# Reshaping a nanobody interface on a glutaredoxin

The target was a glutaredoxin from a Marinimicrobia bacterium: MNQEQKDLVKNTINSNKIFVMLKGTPEQPRCGFSNRVVQVLNHFDVEYSSLNVFDNVELMNLIKEYSNWPTTPQLYVNGELIGGCDIVEELAQNGELKNILDKAK

The starting binder was a nanobody (VHH): EVQLQASGGGLVQAGGSLRLSCAASGSDVKIAIMAWYRQSPGKERELVAKSAGARTIYADSVKGRFTISNDAAKNTVDLQMNSLKPEDTAVYYCNAKYGDIDDDLDELKSVWGQGTQVTVSS

This is the structural model for those sequences.
Amino acid sequence: MNQEQKDLVKNTINSNKIFVMLKGTPEQPRCGFSNRVVQVLNHFDVEYSSLNVFDNVELMNLIKEYSNWPTTPQLYVNGELIGGCDIVEELAQNGELKNILDKAK
Amino acid sequence: EVQLQASGGGLVQAGGSLRLSCAASGSDVKIAIMAWYRQSPGKERELVAKSAGARTIYADSVKGRFTISNDAAKNTVDLQMNSLKPEDTAVYYCNAKYGDIDDDLDELKSVWGQGTQVTVSS
Repeated sequence: MNQEQKDLVKNTINSNKIFVMLKGTPEQPRCGFSNRVVQVLNHFDVEYSSLNVFDNVELMNLIKEYSNWPTTPQLYVNGELIGGCDIVEELAQNGELKNILDKAK
Repeated sequence: EVQLQASGGGLVQAGGSLRLSCAASGSDVKIAIMAWYRQSPGKERELVAKSAGARTIYADSVKGRFTISNDAAKNTVDLQMNSLKPEDTAVYYCNAKYGDIDDDLDELKSVWGQGTQVTVSS
């Protein structure tokens, strides 16, 4: 990954304090895992930006390489990868996700 | 495919320490999540600690006493268990979730190691 590609990834992930890479859009998720993450974010009523991987497969692959995380969705807060669907749900269930998201308010 | 080898269990006095280790072998894939679970007789298997990227998750009952650490170069995850209590007595299982970055999969594959007995005496 060259510096131009790294900068593109960083700008994408930092486009909002909360960023999520999804299959589909927040309004129309295209897979069950992406839908589950969107529902968790809706529960907390937070502002976030998103990338629909079907709009830019190359950028999806760069983000996966950058994070070393092989699946979609991916949730980022303040530029830090929080995890995919299972980690996000676990953090929501144990109460830690609220604290993480509050740091981006 | 991916195989997990767990080690480090045994008998220890309350207040003592043990270090569990889990080594992944058999495939050149990216392991996204390494975790330790435990199961006491008559109870369901429960999460103890999980390492995922730069993030760790601990069960409330072990926070401050247990530390999970991984070595991505060696594909190992260790669980340092300090201030052990009799209620920590269980069979401990390691779990890895992995995938190929080049795949368009939404779900990680999962593999379990064999259990290792930890017994904490009073």

The site centered on a target loop running from Asn68 to Thr71, with Lys23, Phe33, Lys64 and Glu65 around it. It continued across a strand, Glu80 to Ile82, and onto a helical surface that included Ile87, Glu90, Leu91 and Glu96. The nanobody met it with all three of its binding loops, CDR1, CDR2 and CDR3. Residues are numbered sequentially along each chain, not by an antibody scheme.

Every structure and every effect on binding described here came from computation, not from experiment. Each candidate was built from the working design, the best one up to that point, and compared with it.

## CDR3 and a CDR2 salt bridge

The first candidate carried G99D in CDR3, where the binder's Gly99 only grazed the target's Pro70. The substitution was predicted to impair binding and was dropped. No reliable pose emerged, so the contacts of Asp99 were unknown. Glycine takes little room and permits unusual backbone angles, and a charged side chain may have been hard to fit there.

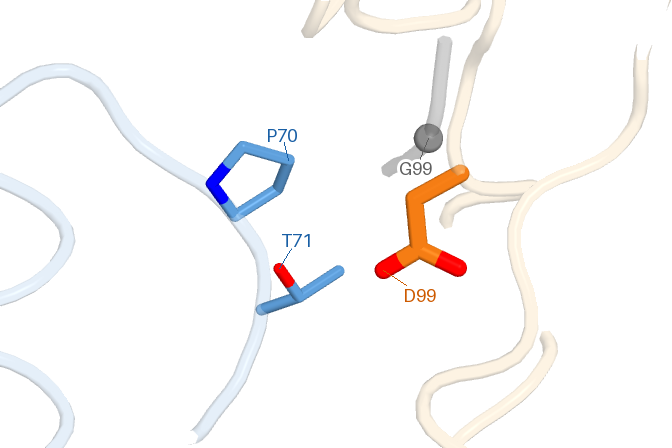
G99D near the target's Pro70 and Thr71, with the old side chain in gray, the new one in orange and target residues in blue. Here and below, any dashes link polar atoms that lie close in one sampled model; only those that persist from model to model count as bonds in the text.

K50Q changed the binder's Lys50, a CDR2 residue that formed a salt bridge with the target's Glu90. This candidate ranked lower, and its placement on the target was uncertain. Glutamine can form hydrogen bonds but has no positive charge, so loss of the ion pair was the likely cost.

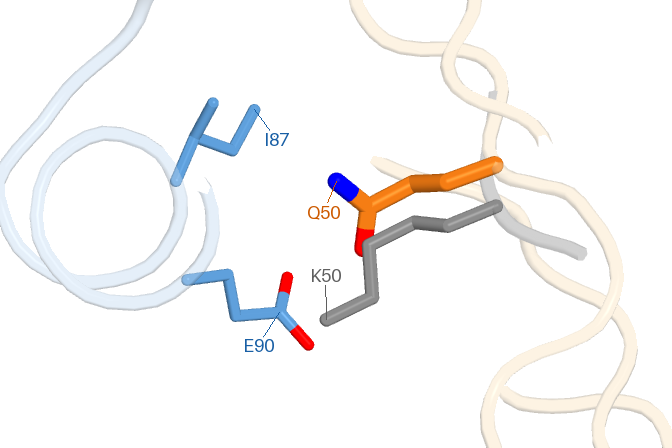
K50Q beside the target's Ile87 and Glu90.

Back in CDR3, E107S shortened a glutamate that lay against the target's Phe33. The predicted effect was negative, again without a dependable pose. Although glutamate has a charged tip, its methylene groups can cover part of an aromatic ring, and serine was probably too short to do so.

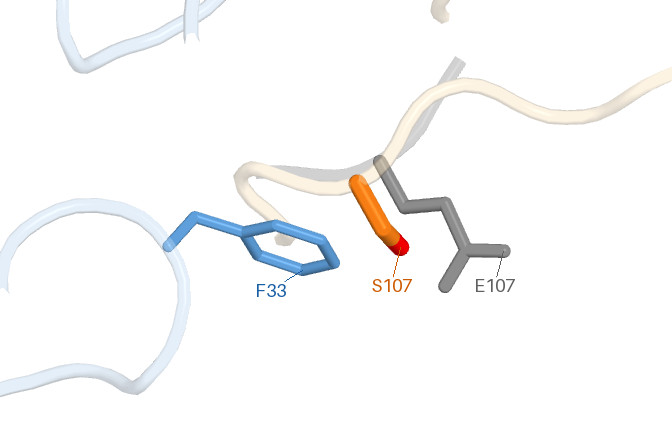
E107S next to the target's Phe33.

The neighboring Leu108 rested on the target's Pro70 and Thr71, and L108V replaced it with a smaller hydrophobic residue. The change was predicted to be harmful, and the starting design stayed in place. The complex could not be modelled with confidence, but valine branches closer to the backbone and may have failed to reach the same surface.

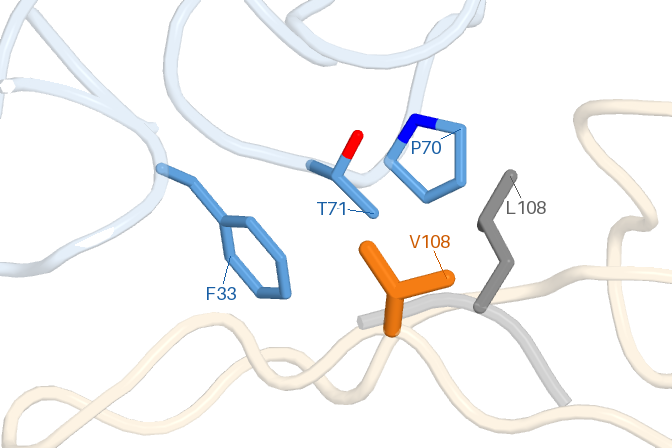
L108V with the target's Phe33, Pro70 and Thr71.

I101L exchanged a CDR3 isoleucine, in contact with the target's Lys64 and Pro70, for its isomer. It was predicted to improve binding, and this candidate became the working design. Leu101 kept both contacts and also reached Asn68 and Trp69, while the binder's Ala32 lost its contact with Pro70. Moving the branch one carbon outward apparently let the same volume fit the target loop more closely.

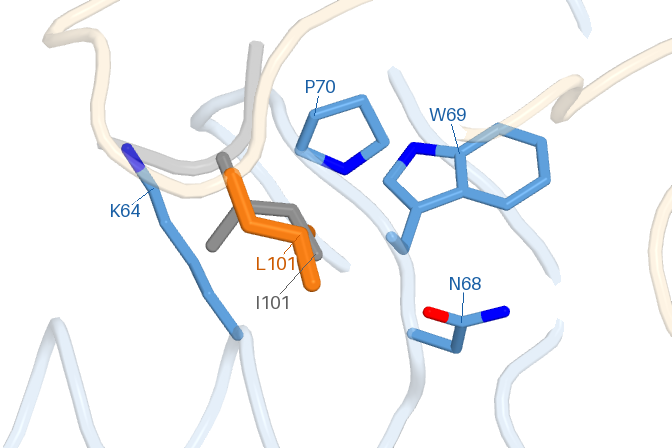
I101L among the target's Lys64, Asn68, Trp69 and Pro70.

## Around the target's Asn68 and Trp69

In CDR1, the binder's Lys30 leaned on the target's Asn68. K30L, which made this position purely hydrophobic, ranked lower and was set aside. With no trustworthy pose, any explanation was tentative, but leucine offers no polar partner to an asparagine amide.

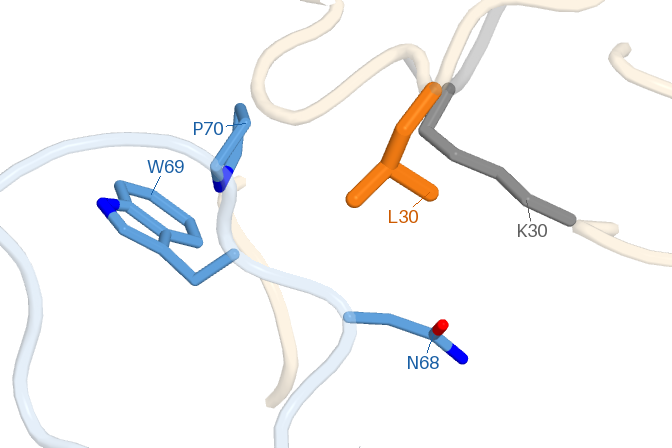
K30L near the target's Asn68, Trp69 and Pro70.

The next candidate combined A32W in CDR1 with G99Y and L108T in CDR3. The binder's Ala32 had sat against the target's Trp69, Gly99 had skimmed Pro70, and Leu108 had covered Pro70 and Thr71. Together the substitutions were predicted to impair binding severely, and none was kept. No convincing pose was found. Two large rings may have crowded the target loop while threonine removed hydrophobic contact, but the blame could not be divided among them.

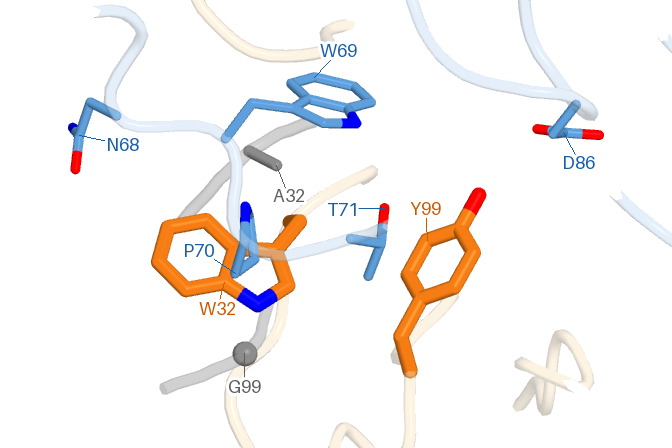
A32W and G99Y with the target's Asn68, Trp69, Pro70, Thr71 and Asp86.

## CDR2 and the Glu80–Ile82 strand

R55V replaced a CDR2 arginine that made a salt bridge with the target's Glu80 and lay across its Ile82 and Ile100. The predicted effect was strongly positive, and the candidate took over as the working design. Val55 nestled against Ile82 and Leu91, and the binder's Ala54 gained a backbone-to-backbone hydrogen bond with the target's Leu81.

A compact hydrophobic side chain probably suited this patch and let CDR2 settle against the strand. An exposed salt bridge can be worth little, since both charges are already well solvated when apart, and giving this one up appeared to be a good trade.

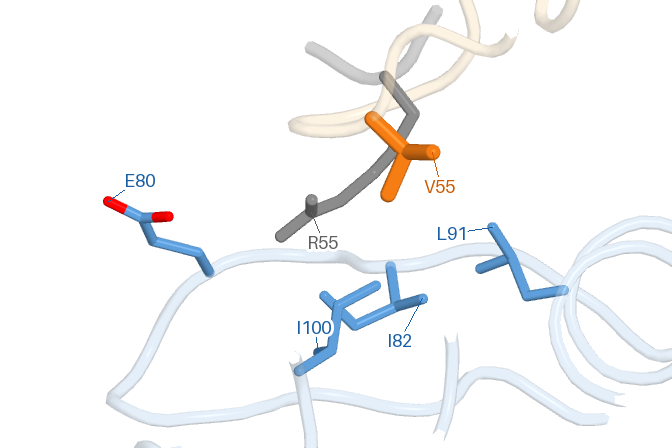
R55V with the target's Glu80, Ile82, Leu91 and Ile100.

Two positions earlier, the binder's Gly53 made only faint contact with the target's Trp69 and Leu81. G53W put the largest side chain there, and the candidate ranked far lower. Trp53 pressed on the target's Ser67 and Leu81, but the Ala54–Leu81 backbone bond disappeared, as did the contact between the binder's Ala52 and the target's Ile87. The ring seemed to have pushed CDR2 out of position.

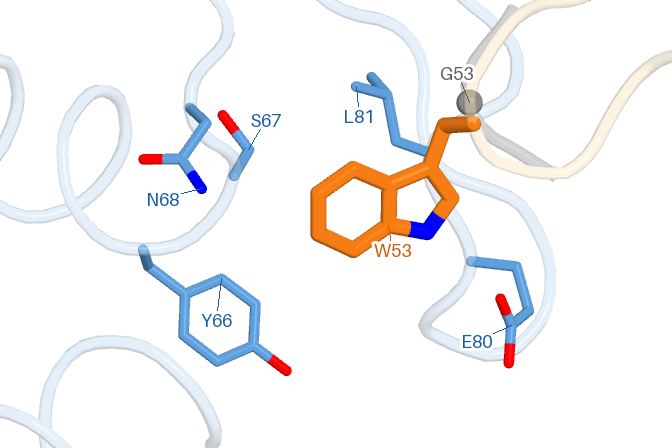
G53W with the target's Tyr66, Ser67, Asn68, Glu80 and Leu81.

G53N tried a smaller, polar residue in place of the same glycine. It was predicted to be harmful, though less so than tryptophan, and Gly53 was retained. Asn53 made fuller contact with the target's Trp69 and Leu81, and the binder's Leu101 picked up Trp69, yet the backbone bond to Leu81 was lost again. That shared loss suggested that the loop needed glycine's small size or flexibility to lie against the strand.

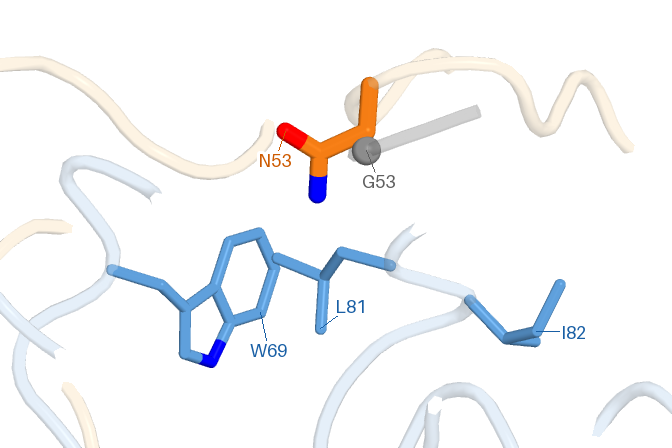
G53N beside the target's Trp69, Leu81 and Ile82.

## CDR1 and CDR3, from Asn68 to Lys23

L108V was then tried on the working design that contained Leu101 and Val55, with the binder's Leu108 still resting on the target's Pro70 and Thr71. This time the predicted effect was strongly negative, and once more the pose was unresolved. The gains elsewhere had apparently not made leucine's longer reach dispensable.

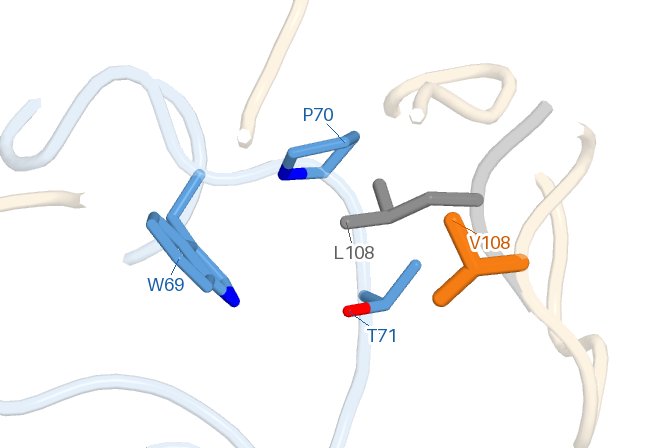
L108V near the target's Trp69, Pro70 and Thr71.

Another candidate joined K30N in CDR1 to D100N and D102Y in CDR3. The binder's Lys30 had lain against the target's Asn68, Asp100 had just brushed Pro70, and Asp102 had no persistent target contact. The combination ranked higher, and all three substitutions were carried forward.

Asn30 stayed against Asn68 and added a hydrogen bond to it. Asn100 remained at the margin of Pro70, Tyr102 lightly touched the target's Glu65, and the binder's Leu101 gained contact with Glu65. The new hydrogen bond was one plausible contributor, and removing two negative charges from a loop near Glu65 was another, but no substitution had been tested alone.

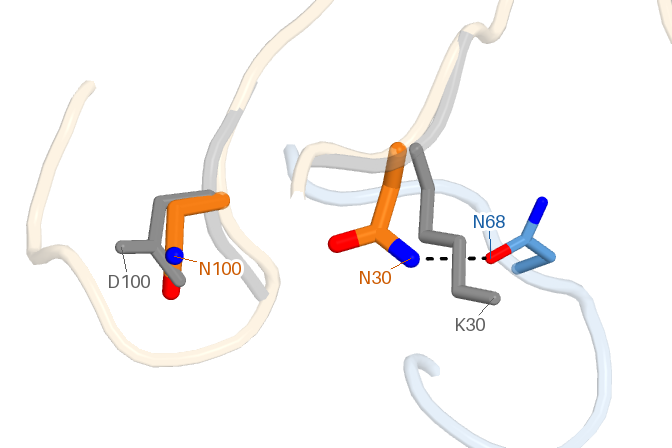
K30N and D100N with the target's Asn68.

A32Y enlarged the binder's Ala32, the CDR1 residue against the target's Trp69. It was predicted to be very harmful and was discarded. Tyr32 itself touched Asn68, Trp69 and Pro70, and the binder's Leu101 gained Trp69. However, Asn30 lost its hydrogen bond, and Ala54 lost both its contact with the target's Glu80 and its backbone bond to Leu81. The ring probably acted as a wedge, making local contacts while shifting the binder away from others.

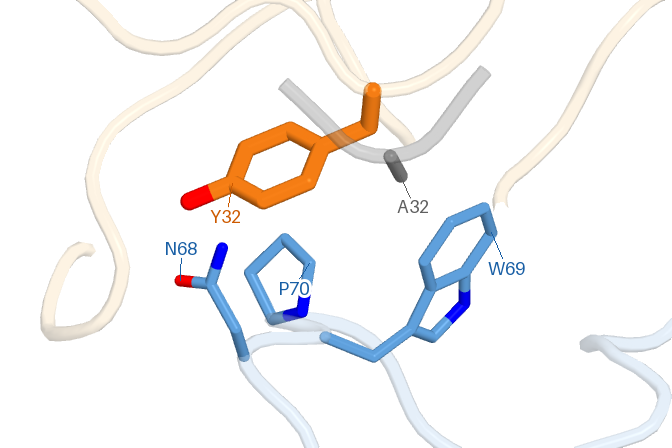
A32Y against the target's Asn68, Trp69 and Pro70.

G53T in CDR2 came together with D106G and E107M in CDR3. The binder's Gly53 had sat at the edge of the target's Trp69 and Leu81, Asp106 had paired with Lys23 and touched Phe33, and Glu107 had also lain on Phe33. This candidate ranked much lower, leaving the working design unchanged.

Thr53 contacted Trp69 and Leu81 and formed a hydrogen bond to the Leu81 backbone, but the binder's Ala54 lost its own bond there and its contact with Glu80. Gly106 gave up the salt bridge and only skirted Lys23, Phe33, Thr71 and Thr72. Met107 stayed on Phe33, while the binder's Leu101 left Glu65. Both the disturbed CDR2 and the missing ion pair were likely costs, though their shares were unknown.

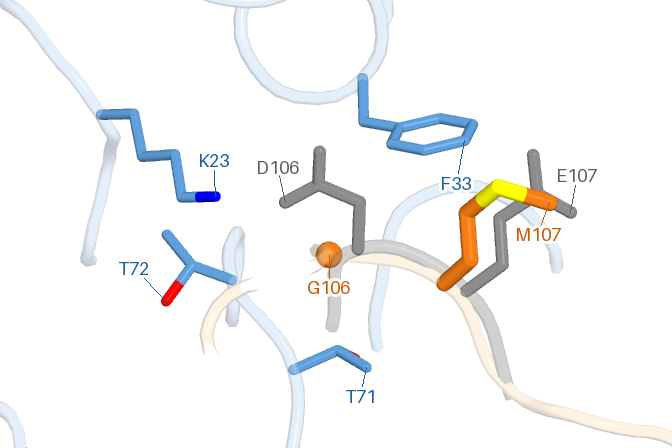
D106G and E107M with the target's Lys23, Phe33, Thr71 and Thr72.

N30D, Y102L and D106E formed the next set. The binder's Asn30 had been hydrogen-bonded to the target's Asn68, Tyr102 had grazed Glu65, and Asp106 had engaged Lys23 and Phe33. The set was predicted to impair binding greatly and was not adopted.

Asp30 remained against Asn68 without the hydrogen bond, Leu102 found no lasting contact, and Glu106 preserved both interactions of the aspartate. The binder's Asp104 gained a salt bridge with the target's Lys64, but Lys50 lost its close packing on Glu90, and Leu101 lost Glu65. The missing hydrogen bond was one possible cause among several.

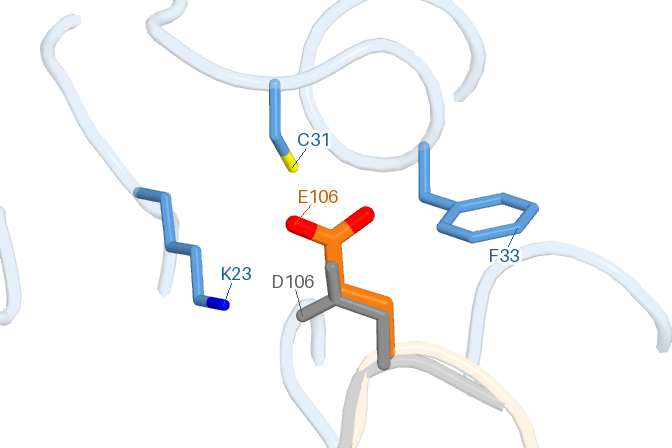
D106E with the target's Lys23, Cys31 and Phe33.

N30D was then made alone, changing only the amide that bonded to the target's Asn68. The predicted effect was strongly negative, so Asn30 stayed. Asp30 still touched Asn68 but made no hydrogen bond, and the binder's Leu101 traded Glu65 for Trp69. Aspartate has nearly the shape of asparagine, but its side chain is negatively charged and cannot donate a hydrogen bond. Either difference may have mattered, and this substitution could have accounted for much of the preceding result.

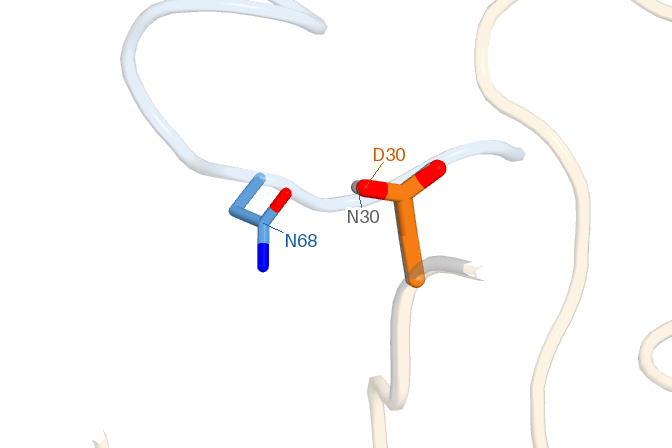
N30D beside the target's Asn68.

D104S altered a CDR3 aspartate that had formed a salt bridge with the target's Lys23 in the starting design but now scarcely reached it. The substitution was predicted to be harmless; with no clear gain, it was not carried forward. Ser104 was equally peripheral, while the binder's Asp106 gained contact with the target's Thr72, including a hydrogen bond to its backbone. With Asp106 already pairing with Lys23, the charge at position 104 seemed to add little.

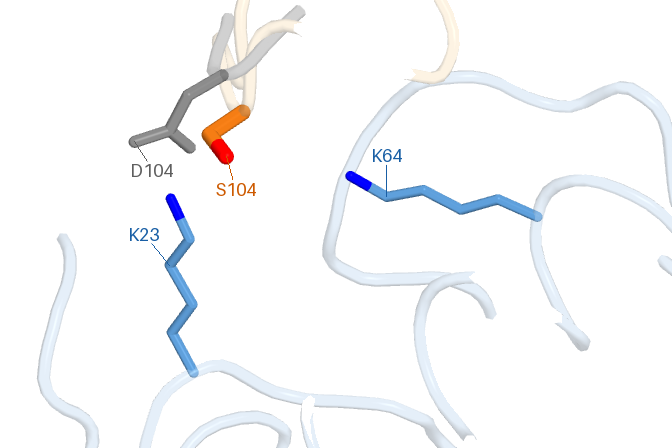
D104S near the target's Lys23 and Lys64.

In CDR1, I31Y replaced an isoleucine that had only slight contact with the target's Asn68. The candidate ranked far lower and gave no credible pose. The contacts did not explain so large an effect, although Ile31 may have helped shape the loop that presented Asn30 and Ala32.

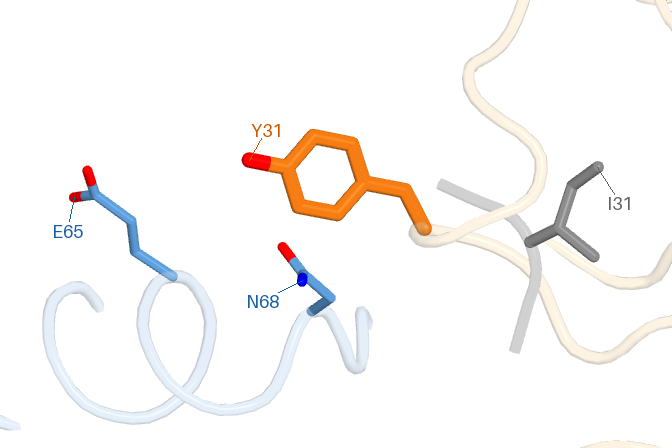
I31Y near the target's Glu65 and Asn68.

## The assembled interface

The best design overall carried K30N, R55V, D100N, I101L and D102Y. It ranked far higher than the starting nanobody, and its interface was predicted with confidence.

Its sequence was: EVQLQASGGGLVQAGGSLRLSCAASGSDVNIAIMAWYRQSPGKERELVAKSAGAVTIYADSVKGRFTISNDAAKNTVDLQMNSLKPEDTAVYYCNAKYGNLYDDLDELKSVWGQGTQVTVSS

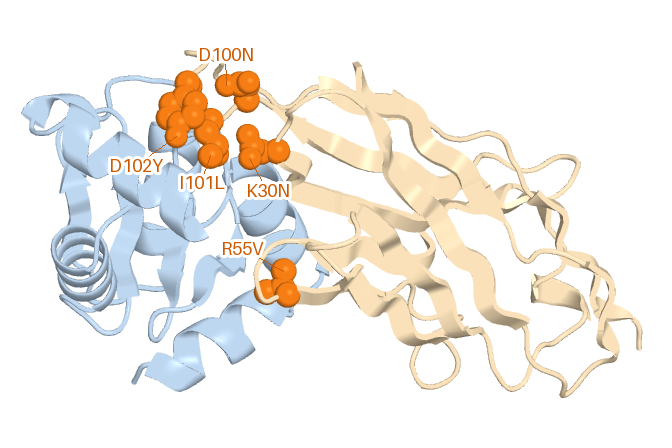
The final complex, with the target in pale blue, the binder in pale orange and the side chains that differ from the start as orange spheres.

## What the target wanted from a binder

The predictions favored aliphatic side chains of the right shape on the target's nonpolar surfaces. The binder's Leu101 and Leu108 both met Pro70, and Val55 covered Ile82 and Leu91. Ala32, Ile33, Ala52 and Ile57 completed the packing over the target's Trp69, Ile87 and Leu91, although of these only Ala32 was varied.

Among polar positions, the predictions favored a neutral amide at binder position 30 for the target's Asn68, lysine at 50 for Glu90, and a side chain longer than serine at 107 for Phe33. The binder's Asp106 and Lys63 kept salt bridges with Lys23 and Glu96, though neither was tested alone. Position 104 tolerated losing its charge, and Asn100 and Tyr102 were supported only as part of a group.

The changes to avoid, by these predictions, were aspartate or leucine at 30, aromatic bulk at 31 or 32, a shorter residue at 108, and replacement of Gly53 or Gly99. Above all, the modelled interface favored keeping CDR2 close enough to the target strand for the backbone bond between the binder's Ala54 and the target's Leu81. Every candidate seen to lose that bond ranked lower, even when its new side chains made contacts of their own.